**Redesigning a helical minibinder against an HxlR-family regulator**

The target is a transcriptional regulator of the HxlR family from the PVC group of bacteria; proteins of this family are typically small winged-helix DNA-binding proteins. The sequence used here may be one domain of it.

Target sequence: MTNQIAAAKSKCPLTDLVDIIGGRWKVLALWRLIDGCKRFTELRRAMPGVTQKMLTQQLRQLEEDGLVTRKIYPQVPPKVEYRLTKTGEELCTLLVTLADWATLHMPALEAGKVTKKRMTETQEVIV

The binder is a 65-residue minibinder that meets the target mainly through two helices.

Starting design: SLTREEQLEDEFLVGLVDLLRAIANLIEAKRNGESDEEVDAAADRVDEAFSELREIVRQINEVRQ

A model of the two together, with the target as the first chain:
């Protein structure tokens, strides 16, 4: 009920993004697929602490949201791999760019100055 | 198992998405006309998320030295 009302109001596109990739395991799964497709067990091994049930659920959600696709190879036994979609690749390119920028610049930035500059449209005096 | 650097990089990614969530919440609070107190609280959460992420970056830079 409350969620339907919130969805009907003006919604920041950034909210849509974080709803799709939010949570520890979704963003980490996307990150592990940047270098190429992987089998489920390869992903799980690269993500210590994730359970099989959790990774299965997260990959399903990423697939439903169009960021990951499952490829089933018709062989015996069947081979299943996960890979980024083109949309997922584009998103991950943006995440890499942000990570590079943050690594270079964030040690010098002050959190309060960032939010005050953007929120108030009034300039705070910096001494 | 992951190295310390790899663990910090994972924490960075999770923290980055957390920061994006906090920013989105702040934007929506302002757009939807929430009270000044609610907007200020959302801004405080952005500042907290930013500070946590900056600390992770500092630790990554230390490990890479």
């Amino acid at each position: 009920m409350t969620n339907q009302i919130a969805a009907a109001k003006s919604k920041c596109p950034l909210t849509d993004l974080v709803d799709i990739i939010g949570g520890r395991w979704k963003v980490l799964a996307l990150w592990r697929l940047i270098d190429g497709c992987k089998r489920f067990t390869e992903l799980r091994r690269a993500m210590p602490g994730v359970t099989q049930k959790m990774l299965t659920q997260q990959l399903r959600q990423l697939e439903e949201d169009g960021l990951v696709t499952r490829k089933i190879y018709p062989q015996v036994p069947p081979k299943v791999e996960y890979r980024l979609t083109k949309t997922g690749e584009e998103l991950c390119t943006l995440l890499v760019t942000l990570a590079d920028w943050a690594t270079l610049h964030m040690p010098a930035l002050e959190a309060g100055k960032v939010t005050k500059k953007r929120m108030t449209e009034t300039q705070e005096v910096i001494v | 198992s992951l190295t310390r650097e790899e663990q910090l990089e994972d924490e960075f990614l999770v923290g980055l998405v957390d920061l994006l969530r906090a920013i989105a919440n702040l934007i929506e609070a302002k757009r939807n006309g929430e009270s000044d107190e609610e907007v200020d609280a959302a801004a405080d959460r952005v500042d907290e998320a930013f500070s946590e992420l900056r600390e992770i970056v500092r630790q990554i830079n230390e490990v890479r030295q």

The site on the target is largely a greasy surface built from helices, with L14, V18, V27, L28, W31, L98, A99, A102 and M106 among its residues. Charged groups surround it: K9, K11, R24 and R32 are basic, D19 and E110 acidic. Helix 1 of the binder runs over much of this surface, while helix 2 covers the region around M106, P107 and L109. The structures and the binding effects described here are all computed; none has been measured. Each mutant is built on the working design, which at the outset is the starting design.

1. The first mutant carries F50M, in helix 2, and is predicted to bind more weakly than the starting design. F50 packs against the target's M106, L109, A111 and V114, whereas M50 keeps only M106. The likely reason is that methionine lacks the broad aromatic ring that lets phenylalanine cover several neighbors at once. The working design stays as it was.

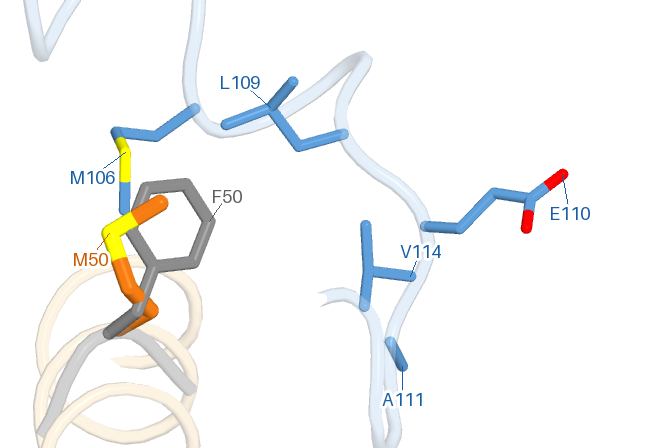
Close-up of F50M, with the binder's old side chain in gray, the new one in orange, and the target's M106, L109, E110, A111 and V114 in blue. In every panel, a dashed line is a polar contact in that particular model; the text goes by what most predictions agree on, which may be fewer bonds.

2. The next mutation is L26Y, in helix 1, and this mutant comes out ahead in the prediction. Neither the leucine nor the tyrosine makes a lasting contact with the target, and no other contact changes, so the interface doesn't explain the gain. L26Y joins the working design.

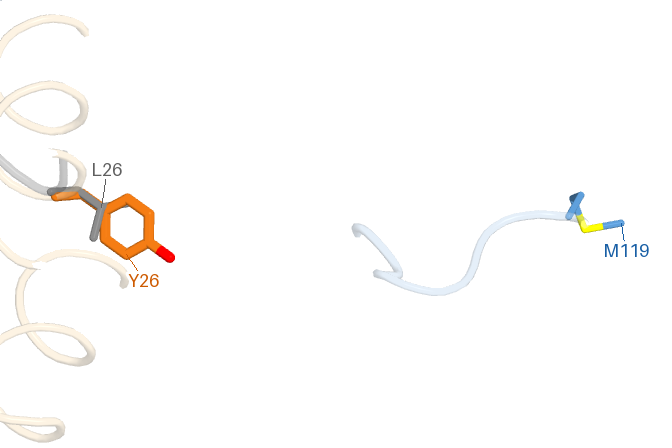
Close-up of L26Y, with the target's M119 drawn.

3. D10E, in helix 1, gives a mutant expected to be a much weaker binder. In the working design, D10 packs on the target's L28 and forms a salt bridge with R32. For E10 the model doesn't settle on a reliable placement, so there are no new contacts to compare. Both side chains are acidic, which suggests that glutamate's extra length is the problem rather than its charge. D10 stays.

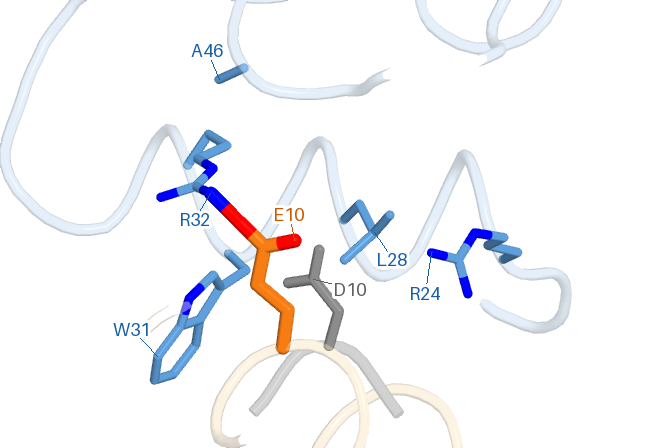
Close-up of D10E, with the target's R24, L28, W31, R32 and A46 drawn.

4. D10E + R31E + N32E, all in helix 1, is also predicted to bind far more weakly than the working design. This time E10 keeps both the packing on L28 and the salt bridge with R32. The local losses are at the other two positions: R31 gives up its packing on the target's S10, and N32 its packing on K9 and its H-bond to the backbone of S10. D10E did badly alone, so it may account for much of the drop, but the contacts at position 10 don't show why. None of the three is kept.

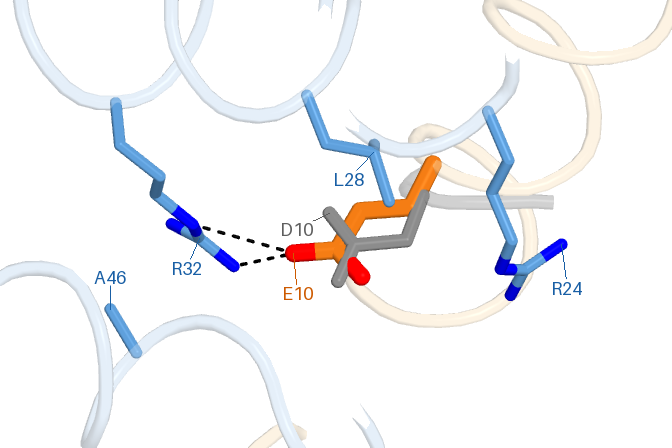
Close-up of D10E in the triple mutant, with the target's R24, L28, R32 and A46 drawn.

5. R31Q + L53Q + V57I changes one residue in helix 1 and two in helix 2, and the modelled interaction gets stronger. Q31 loses the packing on S10, Q53 still packs on M106, and I57 packs on M106 and P107 where V57 touched A102, T103 and P107. Elsewhere, the binder's L16 gains A99 and its L20 gains L14 and L98, while L13 loses L28, A24 loses C12 and N61 loses an H-bond to the backbone of T103. The added greasy packing by helix 1 may help, but the three mutations can't be separated. All three enter the working design.

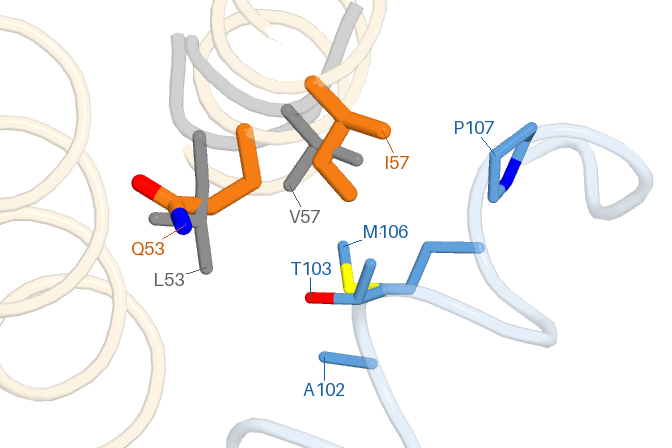
Close-up of V57I and L53Q, with the target's A102, T103, M106 and P107 drawn.

6. V14L + D47R + Q53L is predicted to bind much more weakly. L14 keeps its predecessor's packing on R24 and L28, and L53 still packs on M106. D47, in helix 2, makes an H-bond to the target's T115 that R47 doesn't replace. Farther away, E11 loses its salt bridge with R24, and R54 loses an H-bond to the backbone of P107. Lost polar contacts are a plausible cause, though the blame can't be assigned to one mutation. The working design is unchanged.

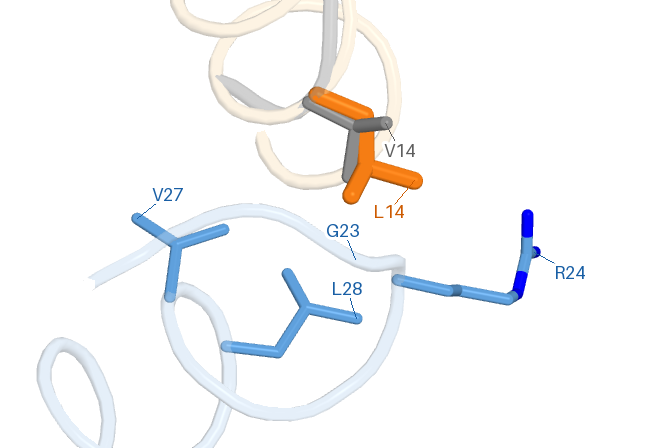
Close-up of V14L, with the target's G23, R24, V27 and L28 drawn.

7. E28D, in helix 1, leaves predicted binding about level with the working design. E28 packs on K11, C12 and T15 and forms H-bonds to T15 and to the backbone of C12. D28 retains all of this except the packing on T15. Since aspartate is also acidic, it probably serves the same role beside the basic K11. With no gain predicted, E28 remains.

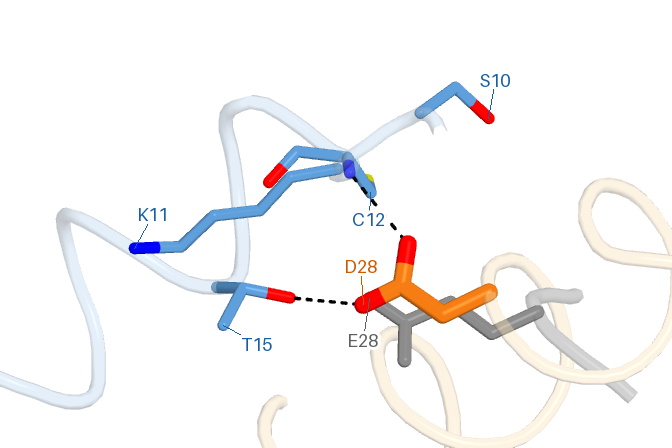
Close-up of E28D, with the target's S10, K11, C12 and T15 drawn.

8. L2D + R21L + A43H affects the N-terminal loop and both helices, and the mutant is expected to be a far weaker binder. D2 loses the packing that L2 makes on the target's P48. L21 still packs on V18 but can't keep R21's salt bridge with D19, because leucine has no charge. H43, by contrast, gains packing on V114 and T115 and an H-bond to the backbone of V114. Those new contacts don't offset whatever the set costs, and which mutation costs most is unresolved. All three are dropped.

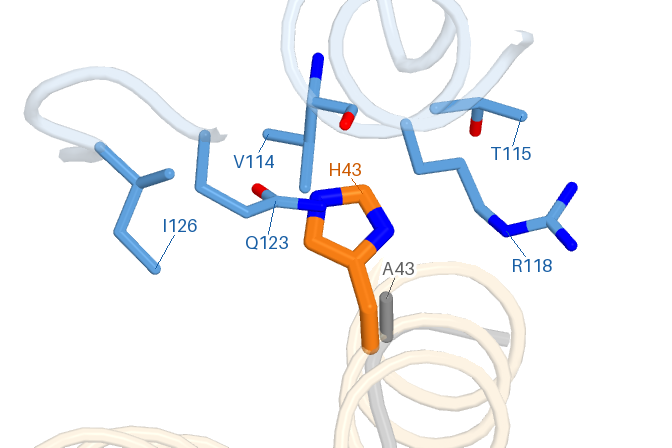
Close-up of A43H, with the target's V114, T115, R118, Q123 and I126 drawn.

9. L13Y, in helix 1, comes out behind in the prediction. L13 packs on V27 and W31; Y13 holds on to W31, gives up V27 and picks up A99. The binder's V14 now packs on V27 instead. Tyrosine is larger than leucine and carries a polar hydroxyl, so it may suit this greasy patch less well. L13 is retained.

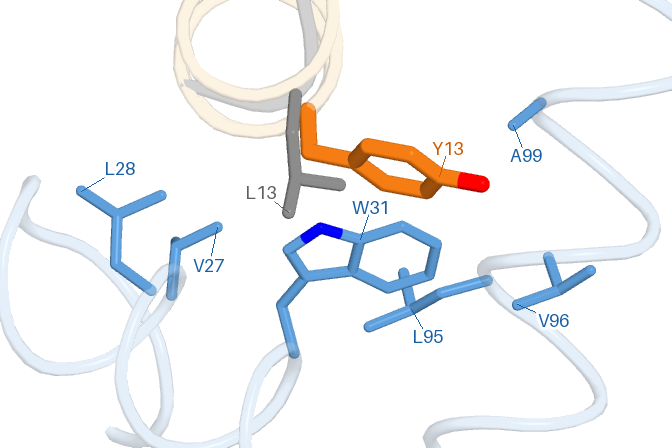
Close-up of L13Y, with the target's V27, L28, W31, L95, V96 and A99 drawn.

10. V14E, also in helix 1, is predicted to bind far more weakly. V14 packs on R24 and L28. E14 still packs on L28 and forms a salt bridge with R24, but the binder's E11 loses its own salt bridge with that same arginine. The new charge therefore seems to replace an existing interaction rather than add one, while putting a charged group next to greasy L28. V14 stays in the working design.

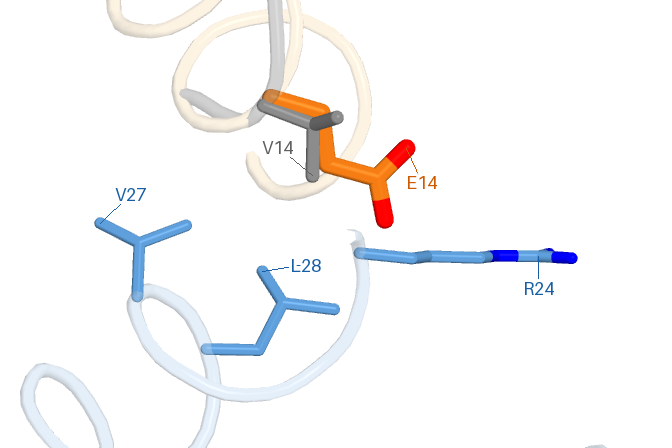
Close-up of V14E, with the target's R24, V27 and L28 drawn.

11. L2F, in the N-terminal loop, makes little difference to predicted binding. L2 packs on P48, and F2 has no lasting contact with the target. The binder's L20 also loses L14, and E28 loses its packing on T15. That the prediction hardly moves suggests the contact with P48 contributes little. L2 is kept.

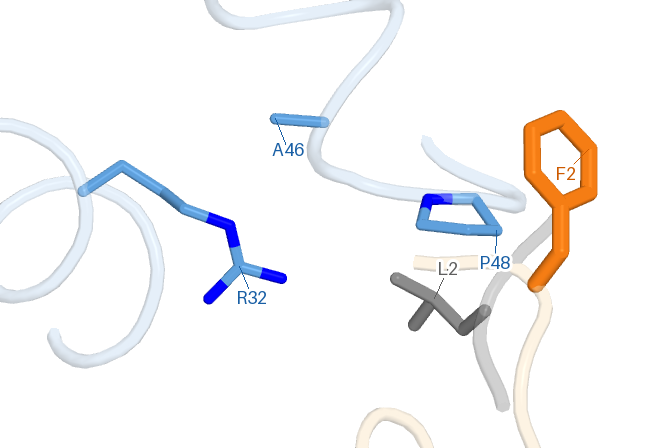
Close-up of L2F, with the target's R32, A46 and P48 drawn.

12. R21K + E28D + F50L gives a mutant whose modelled interaction is much weaker. K21 still packs on V18 but loses the salt bridge with D19, despite having the same charge as arginine. D28 again keeps most of E28's contacts. L50 has only a marginal contact with M106, where F50 packs on M106, L109 and A111. E28D alone changed little, so the drop more likely comes from R21K, F50L or the combination. The working design carries on without them.

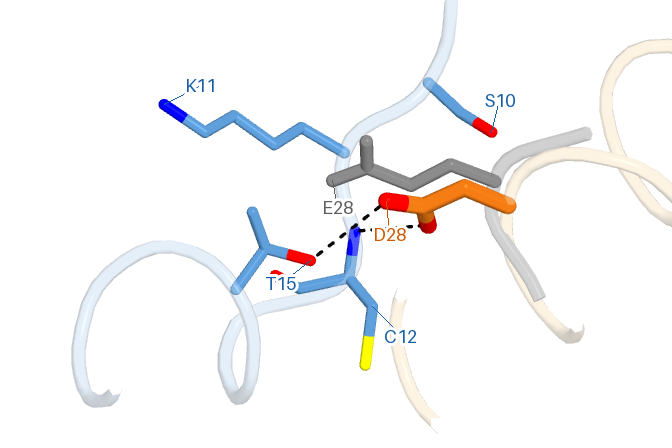
Close-up of E28D in the triple mutant, with the target's S10, K11, C12 and T15 drawn.

13. Q53V, in helix 2, is predicted to bind about as well as the working design. Both Q53 and V53 pack on M106, and D47 gains packing on A111. Either side chain can evidently lie against the methionine, which would fit the small effect. Q53 stays.

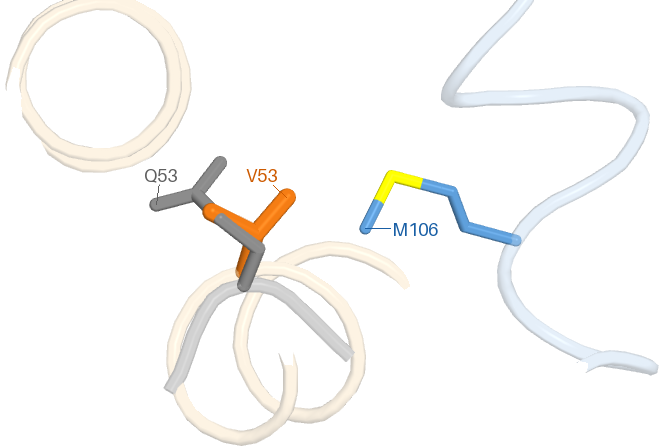
Close-up of Q53V, with the target's M106 drawn.

14. D40E, in helix 2, also leaves predicted binding essentially where it was. Neither residue has a lasting contact with the target, and the charge is the same, so a small effect is unsurprising. D40 stays.

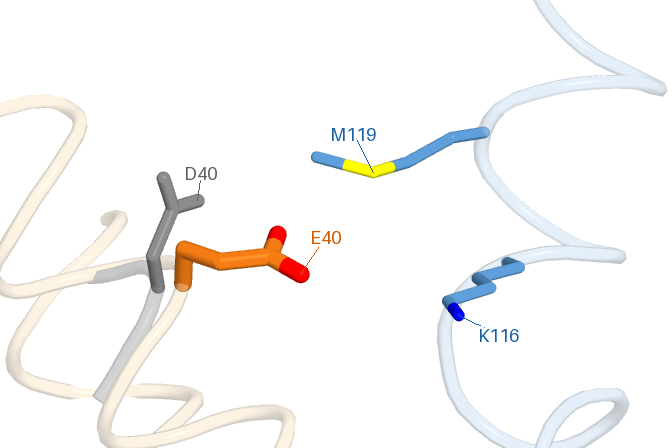
Close-up of D40E, with the target's K116 and M119 drawn.

15. D10E + N32E + Q53T is expected to be a much weaker binder. E10 again keeps the packing on L28 and the salt bridge with R32, and T53 still packs on M106. E32 loses N32's packing on K9. E28 loses its packing on C12 and its H-bond to that residue's backbone, while R54 loses an H-bond to the backbone of M106. D10E has a poor record in every mutant that carries it, but its share here can't be isolated. The working design holds.

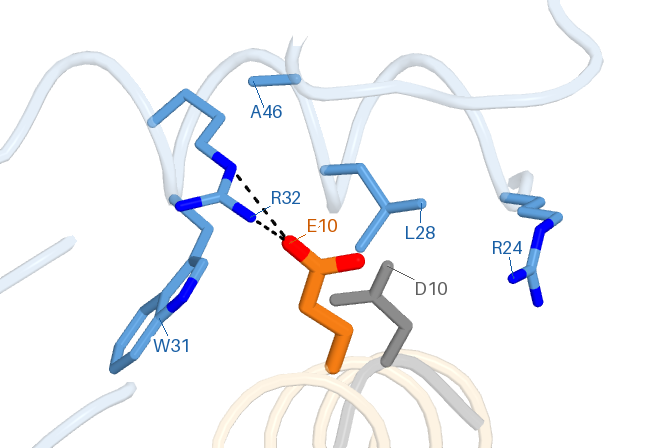
Close-up of D10E in this triple mutant, with the target's R24, L28, W31, R32 and A46 drawn.

16. L2F + D47Q + I57S is predicted to bind far more weakly. F2 packs on A46 and P48 this time, but Q47 loses D47's H-bond to T115. S57 packs on T103 and P107 and gives up M106; serine is smaller and more polar than isoleucine, so it offers less to a greasy surface. R54 also loses its H-bonds to the backbones of M106 and P107. L2F alone mattered little, which points toward the other two mutations without separating them. None is adopted.

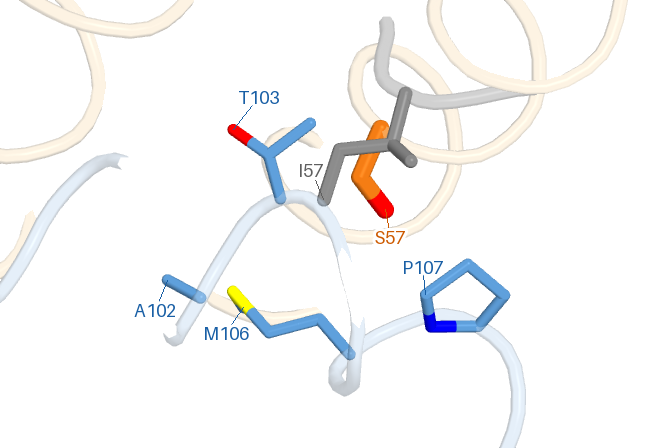
Close-up of I57S, with the target's A102, T103, M106 and P107 drawn.

The best design overall is therefore the one reached with R31Q + L53Q + V57I on top of L26Y, and it is predicted to bind more tightly than the starting design.

Final design: SLTREEQLEDEFLVGLVDLLRAIANYIEAKQNGESDEEVDAAADRVDEAFSEQREIIRQINEVRQ

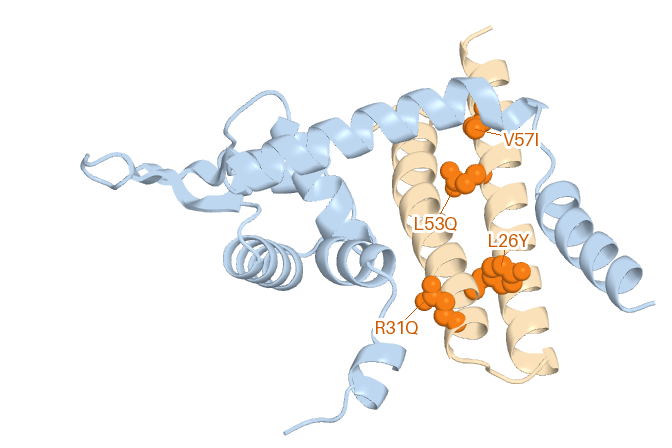
The whole final complex, with the target in pale blue, the binder in pale orange, and the side chains that differ from the starting design as orange spheres.

What this target wants, as far as the predictions show, is a greasy helix 1 with well-placed charges at its edges, and a second helix anchored around M106. In helix 1, they favor leucine at 13 and valine at 14, facing V27, L28 and W31; a tyrosine at 13 or a glutamate at 14 is predicted to cost binding. Position 10 calls for aspartate specifically, since glutamate does badly even where its contacts with L28 and R32 survive. Position 28 needs an acid near K11 and C12, and either length appears to serve. Arginine at 21 looks worth keeping for its salt bridge with D19, though it was changed only alongside other residues.

In helix 2, position 50 favors phenylalanine, whose ring spans M106, L109 and A111; methionine is predicted to be weaker, and leucine appears only in a weaker combination. A greasy residue at 57 and aspartate at 47, with its H-bond to T115, also seem advisable, with the same reservation about combined mutations. R54 was never changed, but its H-bonds to the backbones of M106, P107 and L109 make it a sensible residue to preserve.

Positions 2, 40 and 53 look more forgiving, at least for the single changes to phenylalanine, glutamate and valine. Tyrosine at 26 is favored for reasons the contacts don't reveal. The main things to avoid are a charge placed against the greasy surface and the loss of an existing polar contact, and a new contact alone is no assurance of tighter predicted binding.